# Side-chain swaps in a minibinder against an ArsR family regulator

The site on this ArsR family transcriptional regulator from Hyphomicrobiales posed a mixed chemical problem: a binder had to cover a long helical surface rich in leucine and alanine while accommodating the charged and polar residues scattered along it. All structures and outcomes described here were computed rather than measured.

Target sequence: MPTVVCNSQSIENAAQEIATLLRAVANERRLLILCRLVELGEASVNSLADSIGLSQSALSQHLGKMRDEGLVTYRRESQTSWYRIADARIERLLATLHELYCKPTKRR

Starting minibinder, 77 residues: SGMSIADQFREFIRKIRRMRREGRSGFEIWREVLRFIERIADEFERRRSDPSNHPDIEAAFALLGELLELLEEIARS

Backbone model:
Amino acid sequence: MPTVVCNSQSIENAAQEIATLLRAVANERRLLILCRLVELGEASVNSLADSIGLSQSALSQHLGKMRDEGLVTYRRESQTSWYRIADARIERLLATLHELYCKPTKRR
Amino acid sequence: SGMSIADQFREFIRKIRRMRREGRSGFEIWREVLRFIERIADEFERRRSDPSNHPDIEAAFALLGELLELLEEIARS
Repeated sequence: MPTVVCNSQSIENAAQEIATLLRAVANERRLLILCRLVELGEASVNSLADSIGLSQSALSQHLGKMRDEGLVTYRRESQTSWYRIADARIERLLATLHELYCKPTKRR
Repeated sequence: SGMSIADQFREFIRKIRRMRREGRSGFEIWREVLRFIERIADEFERRRSDPSNHPDIEAAFALLGELLELLEEIARS
């Protein structure tokens, strides 16, 4: 019977990645941006900025940092970059938080 | 706390279930989840480099999935 030894560095790296993702979504400003992306699916900087009331330059800085951290990614179509959530696990977490936060009451 | 990460998840899941039974709002539950997420992120970072913690970390990954399932169920109800 082959023994599969879990590489301790792979577990350590996974814990670091999860901690980074969790810490990033625990930021209220970023959570607002990310929740809006969950709602829209994907969005350009212009349309996203309009919908959440940030300047395009401020939003671009947030999106750039979140892209570097692996939270969002983009595809280019023509001369427009379309941002979306990069990680399915984070997308699922964000969708759930969006339901709890952005629709806080289902009773009257 | 000196509790394992997995035990912290189990305790938090019990807390969320209790809050649901008490009829606490989604907003109240959301706030607790954000506080827990920040704390548990610190726990993963702090304990990851010691291999003796790795079985606990693996169990905690599974419990994160269970927590997400519970929160999704609450959000739909």

The binder engaged the target through its second and third helices. Each variant was made from the best design so far and compared with it.

## I37W+S77D

The paired swap I37W+S77D was predicted to stabilize the complex and was carried forward. In the binder's second helix, Trp37 lay against target Leu22 as isoleucine had, and binder Trp30 gained contact with target Glu28. At the C-terminus, Ser77 had grazed target Lys106, whereas Asp77 had no persistent partner. The larger ring may have covered the nonpolar surface better, but neither swap was tested alone.

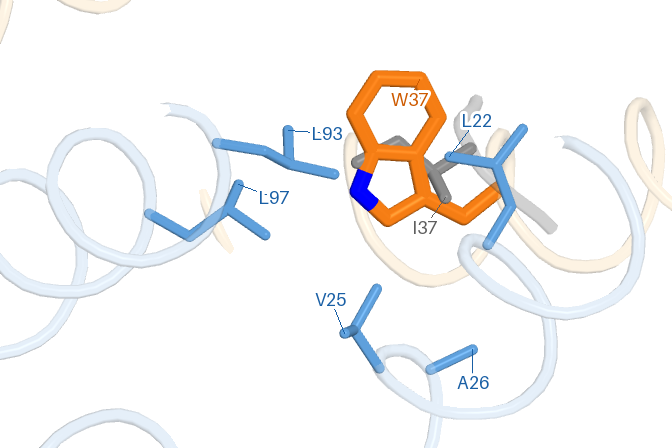
I37W near target Leu22, Val25 and Leu97, with the old side chain in gray, the new one in orange and target residues in blue. Throughout, dashed lines are the polar contacts of just the one model drawn; the text follows the consensus of the predictions, so the two can differ.

## W37M

W37M was predicted to be neutral, so tryptophan stayed. Methionine preserved the contact with target Leu22, although binder Trp30 lost target Glu28. A flexible nonpolar chain apparently served about as well as the bulky indole.

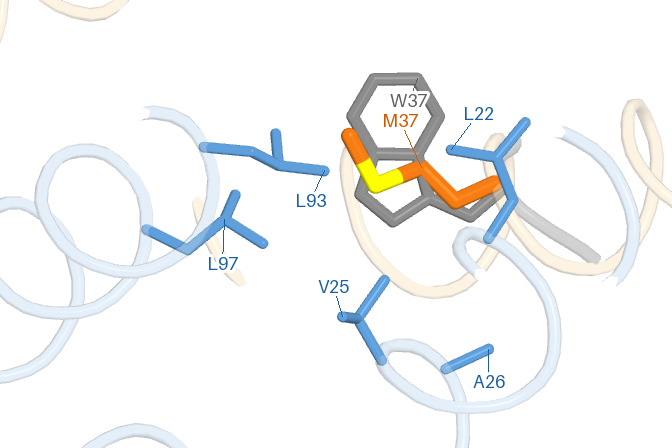
W37M beside target Leu22, Val25 and Leu97.

## V33W

The V33W variant ranked lower and was dropped. Val33, in the binder's second helix, had only brushed target Leu97. With tryptophan the binder could not be placed reliably, so crowding was a plausible cause that no contacts could confirm.

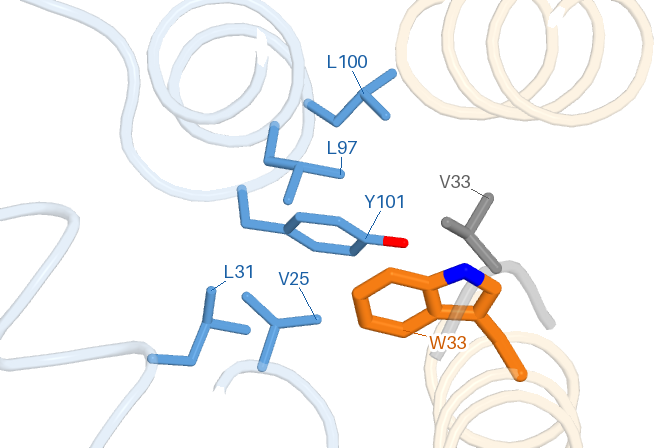
V33W with target Leu31, Leu97 and Tyr101.

## W37F

With W37F, the binder was predicted to bind more tightly, and this became the best design so far. Where tryptophan had rested on target Leu22, phenylalanine also reached Val25 and Leu97, and binder Leu34 gained contact with target Ala26. The smaller ring probably fitted more closely among these aliphatic side chains.

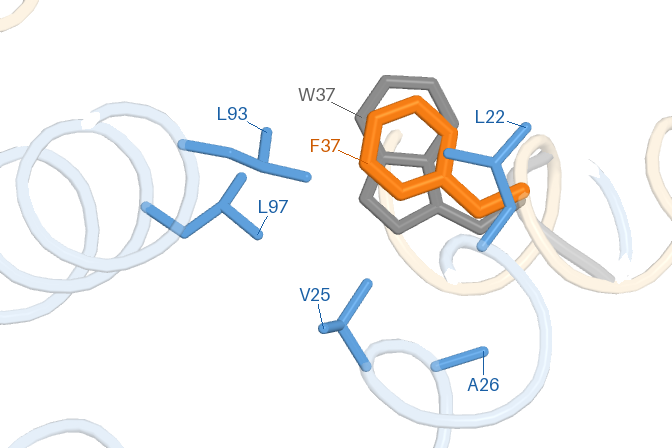
W37F among target Leu22, Val25, Ala26 and Leu97.

## R48L

R48L left the ranking essentially unchanged and was not kept. In the binder's second helix, Arg48 had formed a salt bridge with target Glu12 and hydrogen bonds to that residue's backbone and to Gln16. Leucine gave these up but still lay against target Glu12, Ala15 and Gln16, while binder Phe44 lost target Ala15. The polar bonds seemed to add little net stability, perhaps because water competed for them.

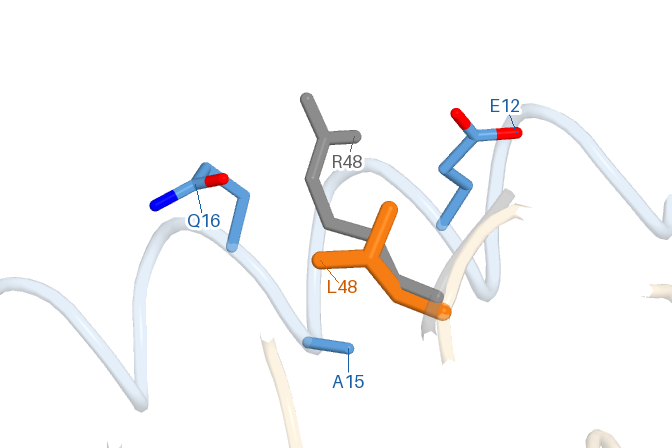
R48L opposite target Glu12, Ala15 and Gln16.

## F37Y

F37Y was predicted to destabilize the complex severely, and phenylalanine was retained. Tyrosine met the same target residues, Leu22, Val25 and Leu97, but binder Ser25 lost target Thr105 and binder Glu45 lost its hydrogen bond to target Gln16. A likely cost was placing a hydroxyl in nonpolar surroundings with nothing to replace its bonds to water.

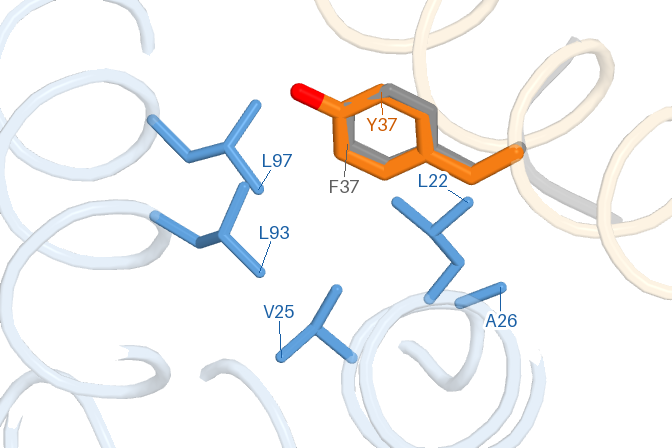
F37Y among target Leu22, Val25 and Leu97.

## R76L

The R76L variant ranked about level and was set aside. At the end of the binder's third helix, arginine and leucine alike only skimmed target Lys103, which suggested that charge mattered little at this peripheral position.

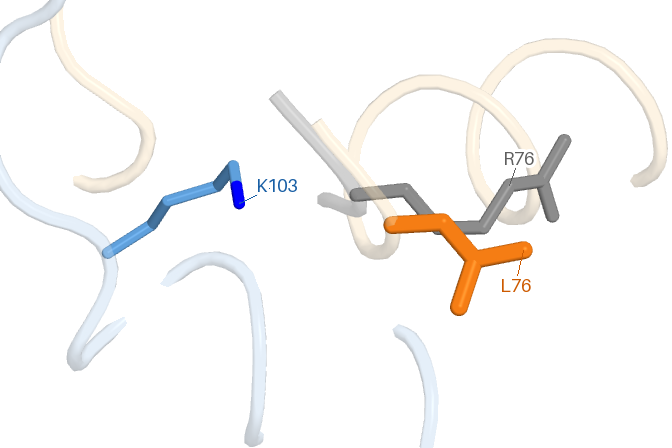
R76L next to target Lys103.

## I29Y

I29Y was predicted to be neutral and was not adopted. Both side chains at this second-helix position made only marginal contact with target Leu100. Binder Phe37 gained target Leu93 while binder Ile74 lost target Leu100, changes that may have offset each other.

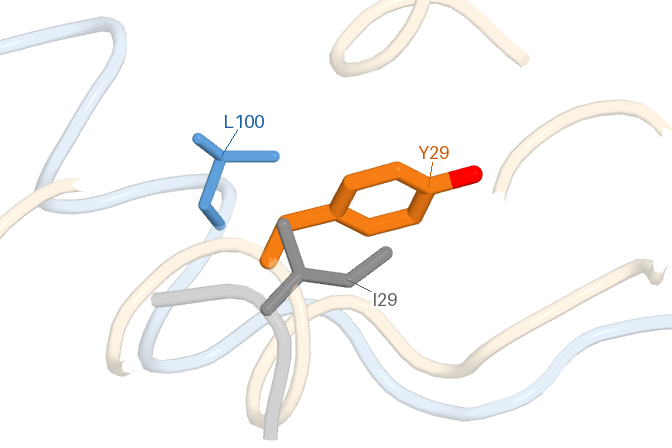
I29Y near target Leu100.

## F27L

Predicted binding was about the same with F27L, so Phe27 remained. Near the start of the binder's second helix, leucine leaned on target Tyr101 as phenylalanine had, and binder Phe37 gained target Leu93. The tyrosine did not appear to need an aromatic partner.

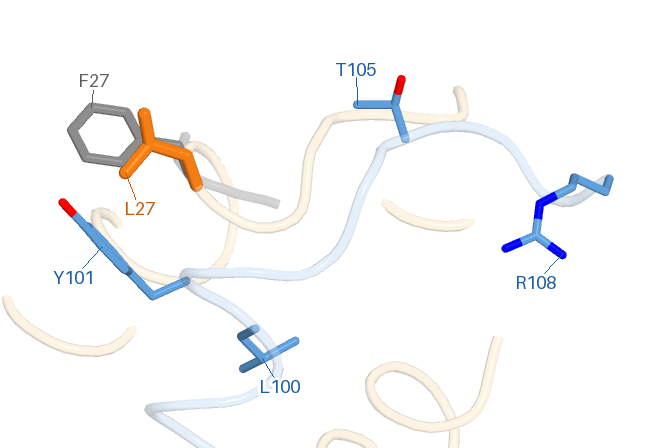
F27L with target Leu100, Tyr101 and Thr105.

## G26L

The G26L variant was predicted to bind more weakly and was discarded. Binder Gly26, at the start of the second helix, had lightly touched target Leu100, and leucine added only a glancing contact with Lys103. Binder Ser25 and Phe27 lost target Thr105 and Tyr101, respectively, and the hydrogen bond from binder Glu45 to target Gln16 disappeared. The added side chain may have held its neighbours away from the target.

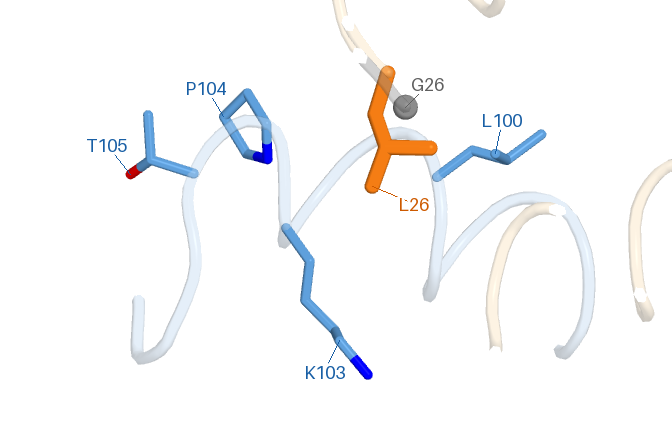
G26L facing target Leu100, Lys103, Pro104 and Thr105.

## F37M+L71I

Together, F37M+L71I ranked far lower, and neither swap was kept. Binder Met37 held target Leu22 but lost Val25 and Leu97. In the third helix, Leu71 had sat against target Leu100, whereas Ile71 only grazed Tyr101. The binder shifted, its Leu34 gaining target Asn27 and Glu28 and its Leu68 gaining target Leu97, while its Ser25, Phe27 and Trp30 lost contacts near the target's C-terminus. Either the missing ring or the altered branching could have been responsible.

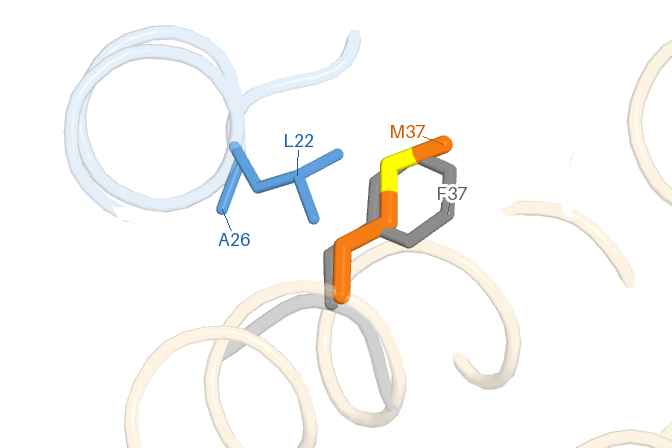
F37M near target Leu22 and Ala26, with the old binder superimposed on the new pose.

## R48P

R48P made no appreciable difference to the ranking, and arginine stayed. Proline still touched target Glu12 and Ala15 but lost the polar bonds and the Gln16 contact. Binder Phe44 gained target Ala19, while binder Ser25, Leu34 and Glu45 lost contacts. The contacts did not explain this tolerance of a residue that usually disrupts helices.

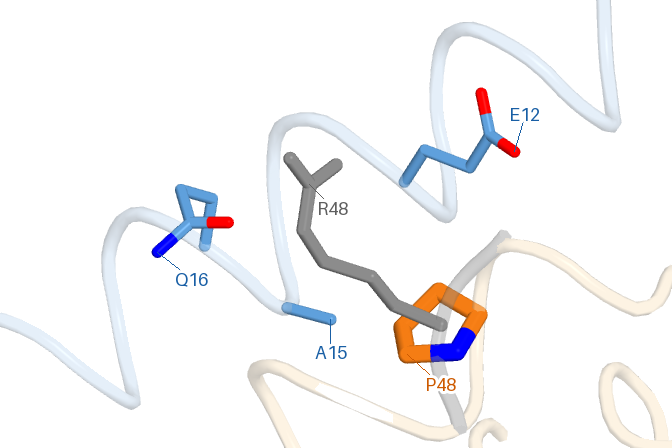
R48P opposite target Glu12, Ala15 and Gln16.

## A41Y

A41Y was predicted to be strongly deleterious and was rejected. In the binder's second helix, the methyl group of Ala41 had nestled against target Ala19 and Arg23. The tyrosine variant yielded no reliable binding geometry, probably because the helices approached too closely to admit a ring.

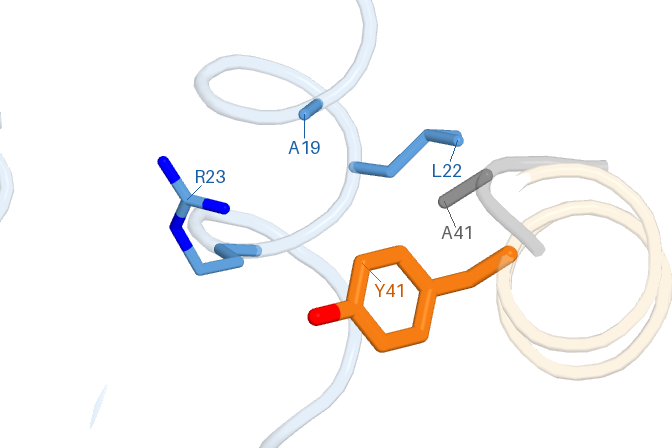
A41Y with target Ala19, Leu22 and Arg23.

## W30Q

The W30Q variant ranked far higher and became the best design so far. Trp30, in the binder's second helix, had contacted target Glu28, Leu31, Leu100 and Tyr101. Glutamine kept Leu100 and Tyr101, released Glu28 and Leu31, and added Leu97. Its slimmer chain may have seated better against that target helix, with an amide that tolerates water, although the contacts alone did not account for so large a gain.

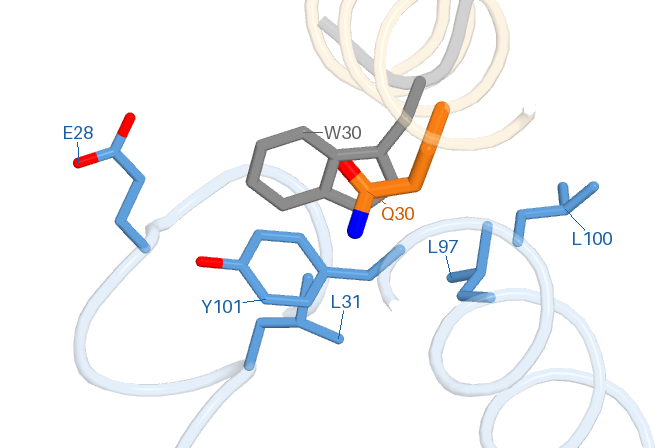
W30Q among target Glu28, Leu31, Leu97, Leu100 and Tyr101.

## L34Y

With L34Y, the binder was predicted to bind much more weakly, so leucine was kept. Both residues at this second-helix position touched target Ala26 and Leu31, leaving the drop unexplained by contacts. The longer, rigid ring or its hydroxyl may have suited this nonpolar patch poorly.

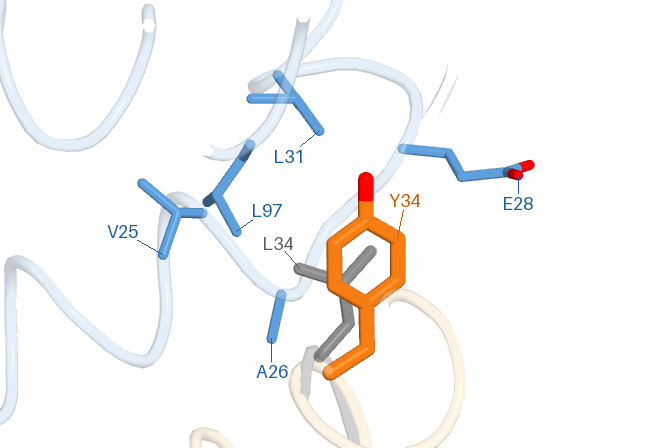
L34Y beside target Val25, Ala26 and Leu31.

## F37L+L71V

F37L+L71V was predicted to destabilize the complex greatly and was not carried forward. Binder Leu37 kept target Leu22 but lost Val25, while Val71 still met target Leu100. Binder Phe44 and Leu68 gained nonpolar contacts, Leu64 traded target Ile18 for Leu22, and binder Glu72 lost its salt bridge to target Arg92. Shrinking both side chains plausibly loosened the packing, though their effects could not be separated.

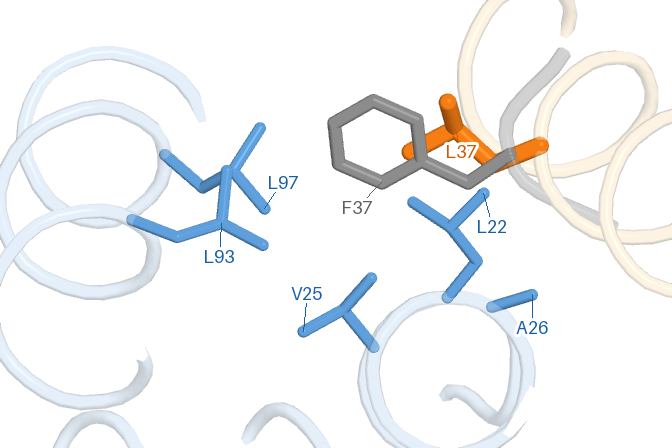
F37L among target Leu22, Val25 and Leu93.

## G26A

G26A ranked far lower, and glycine was retained. Binder Gly26 had lain just within reach of target Leu100, Tyr101, Lys103 and Pro104. Alanine pressed against Pro104, but binder Phe27 lost both target Tyr101 and its backbone hydrogen bond to target Leu100, and binder Ser25 lost target Thr105. New contacts from binder Phe44, Leu68 and Ala75 did not compensate. As with leucine, a side chain here seemed to obstruct the backbone's close approach.

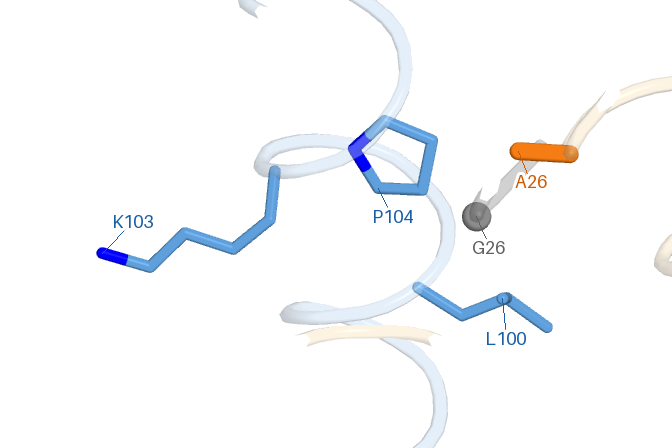
G26A facing target Leu100, Lys103 and Pro104.

## The final design and what the predictions favored

The best design overall was the W30Q variant, which differed from the start by W30Q+I37F+S77D. It ranked far higher than the start, and its interface was predicted with confidence.

Final sequence: SGMSIADQFREFIRKIRRMRREGRSGFEIQREVLRFFERIADEFERRRSDPSNHPDIEAAFALLGELLELLEEIARD

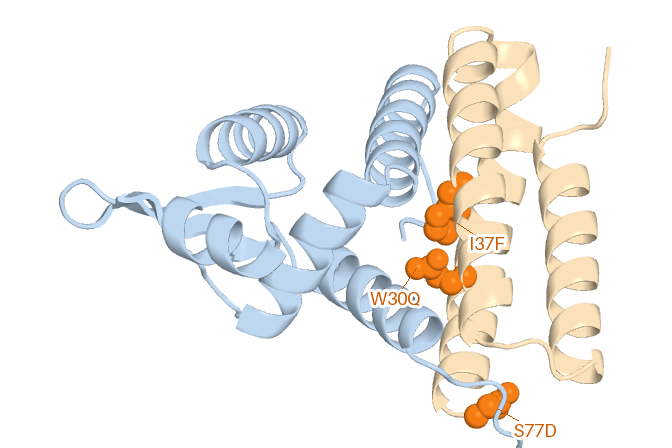
The final complex, with the target in pale blue, the binder in pale orange and side chains that differ from the start as orange spheres.

At the centre of the interface, the predictions favored closely fitted nonpolar side chains on the binder: Phe37 against target Leu22 and Val25, Leu34 against target Ala26 and Leu31, and the small Ala41 against target Ala19 and Arg23. Near the target's C-terminus they favored a slim glutamine over tryptophan at binder position 30, and glycine at 26, beside the backbone hydrogen bond from binder Phe27 to target Leu100.

Binder Phe44, Phe61 and Leu64 covered target Ile18, and binder Asp42 and Glu72 paired with target Arg23 and Arg92, but none was varied. Binder Leu71, on target Leu100, was changed only alongside position 37, so its own preference remained uncertain. Binder positions 27, 29, 48 and 76 tolerated the swaps tried. The predictions argued against adding a side chain at 26, placing tryptophan at 33, or placing tyrosine at 34, 37 or 41.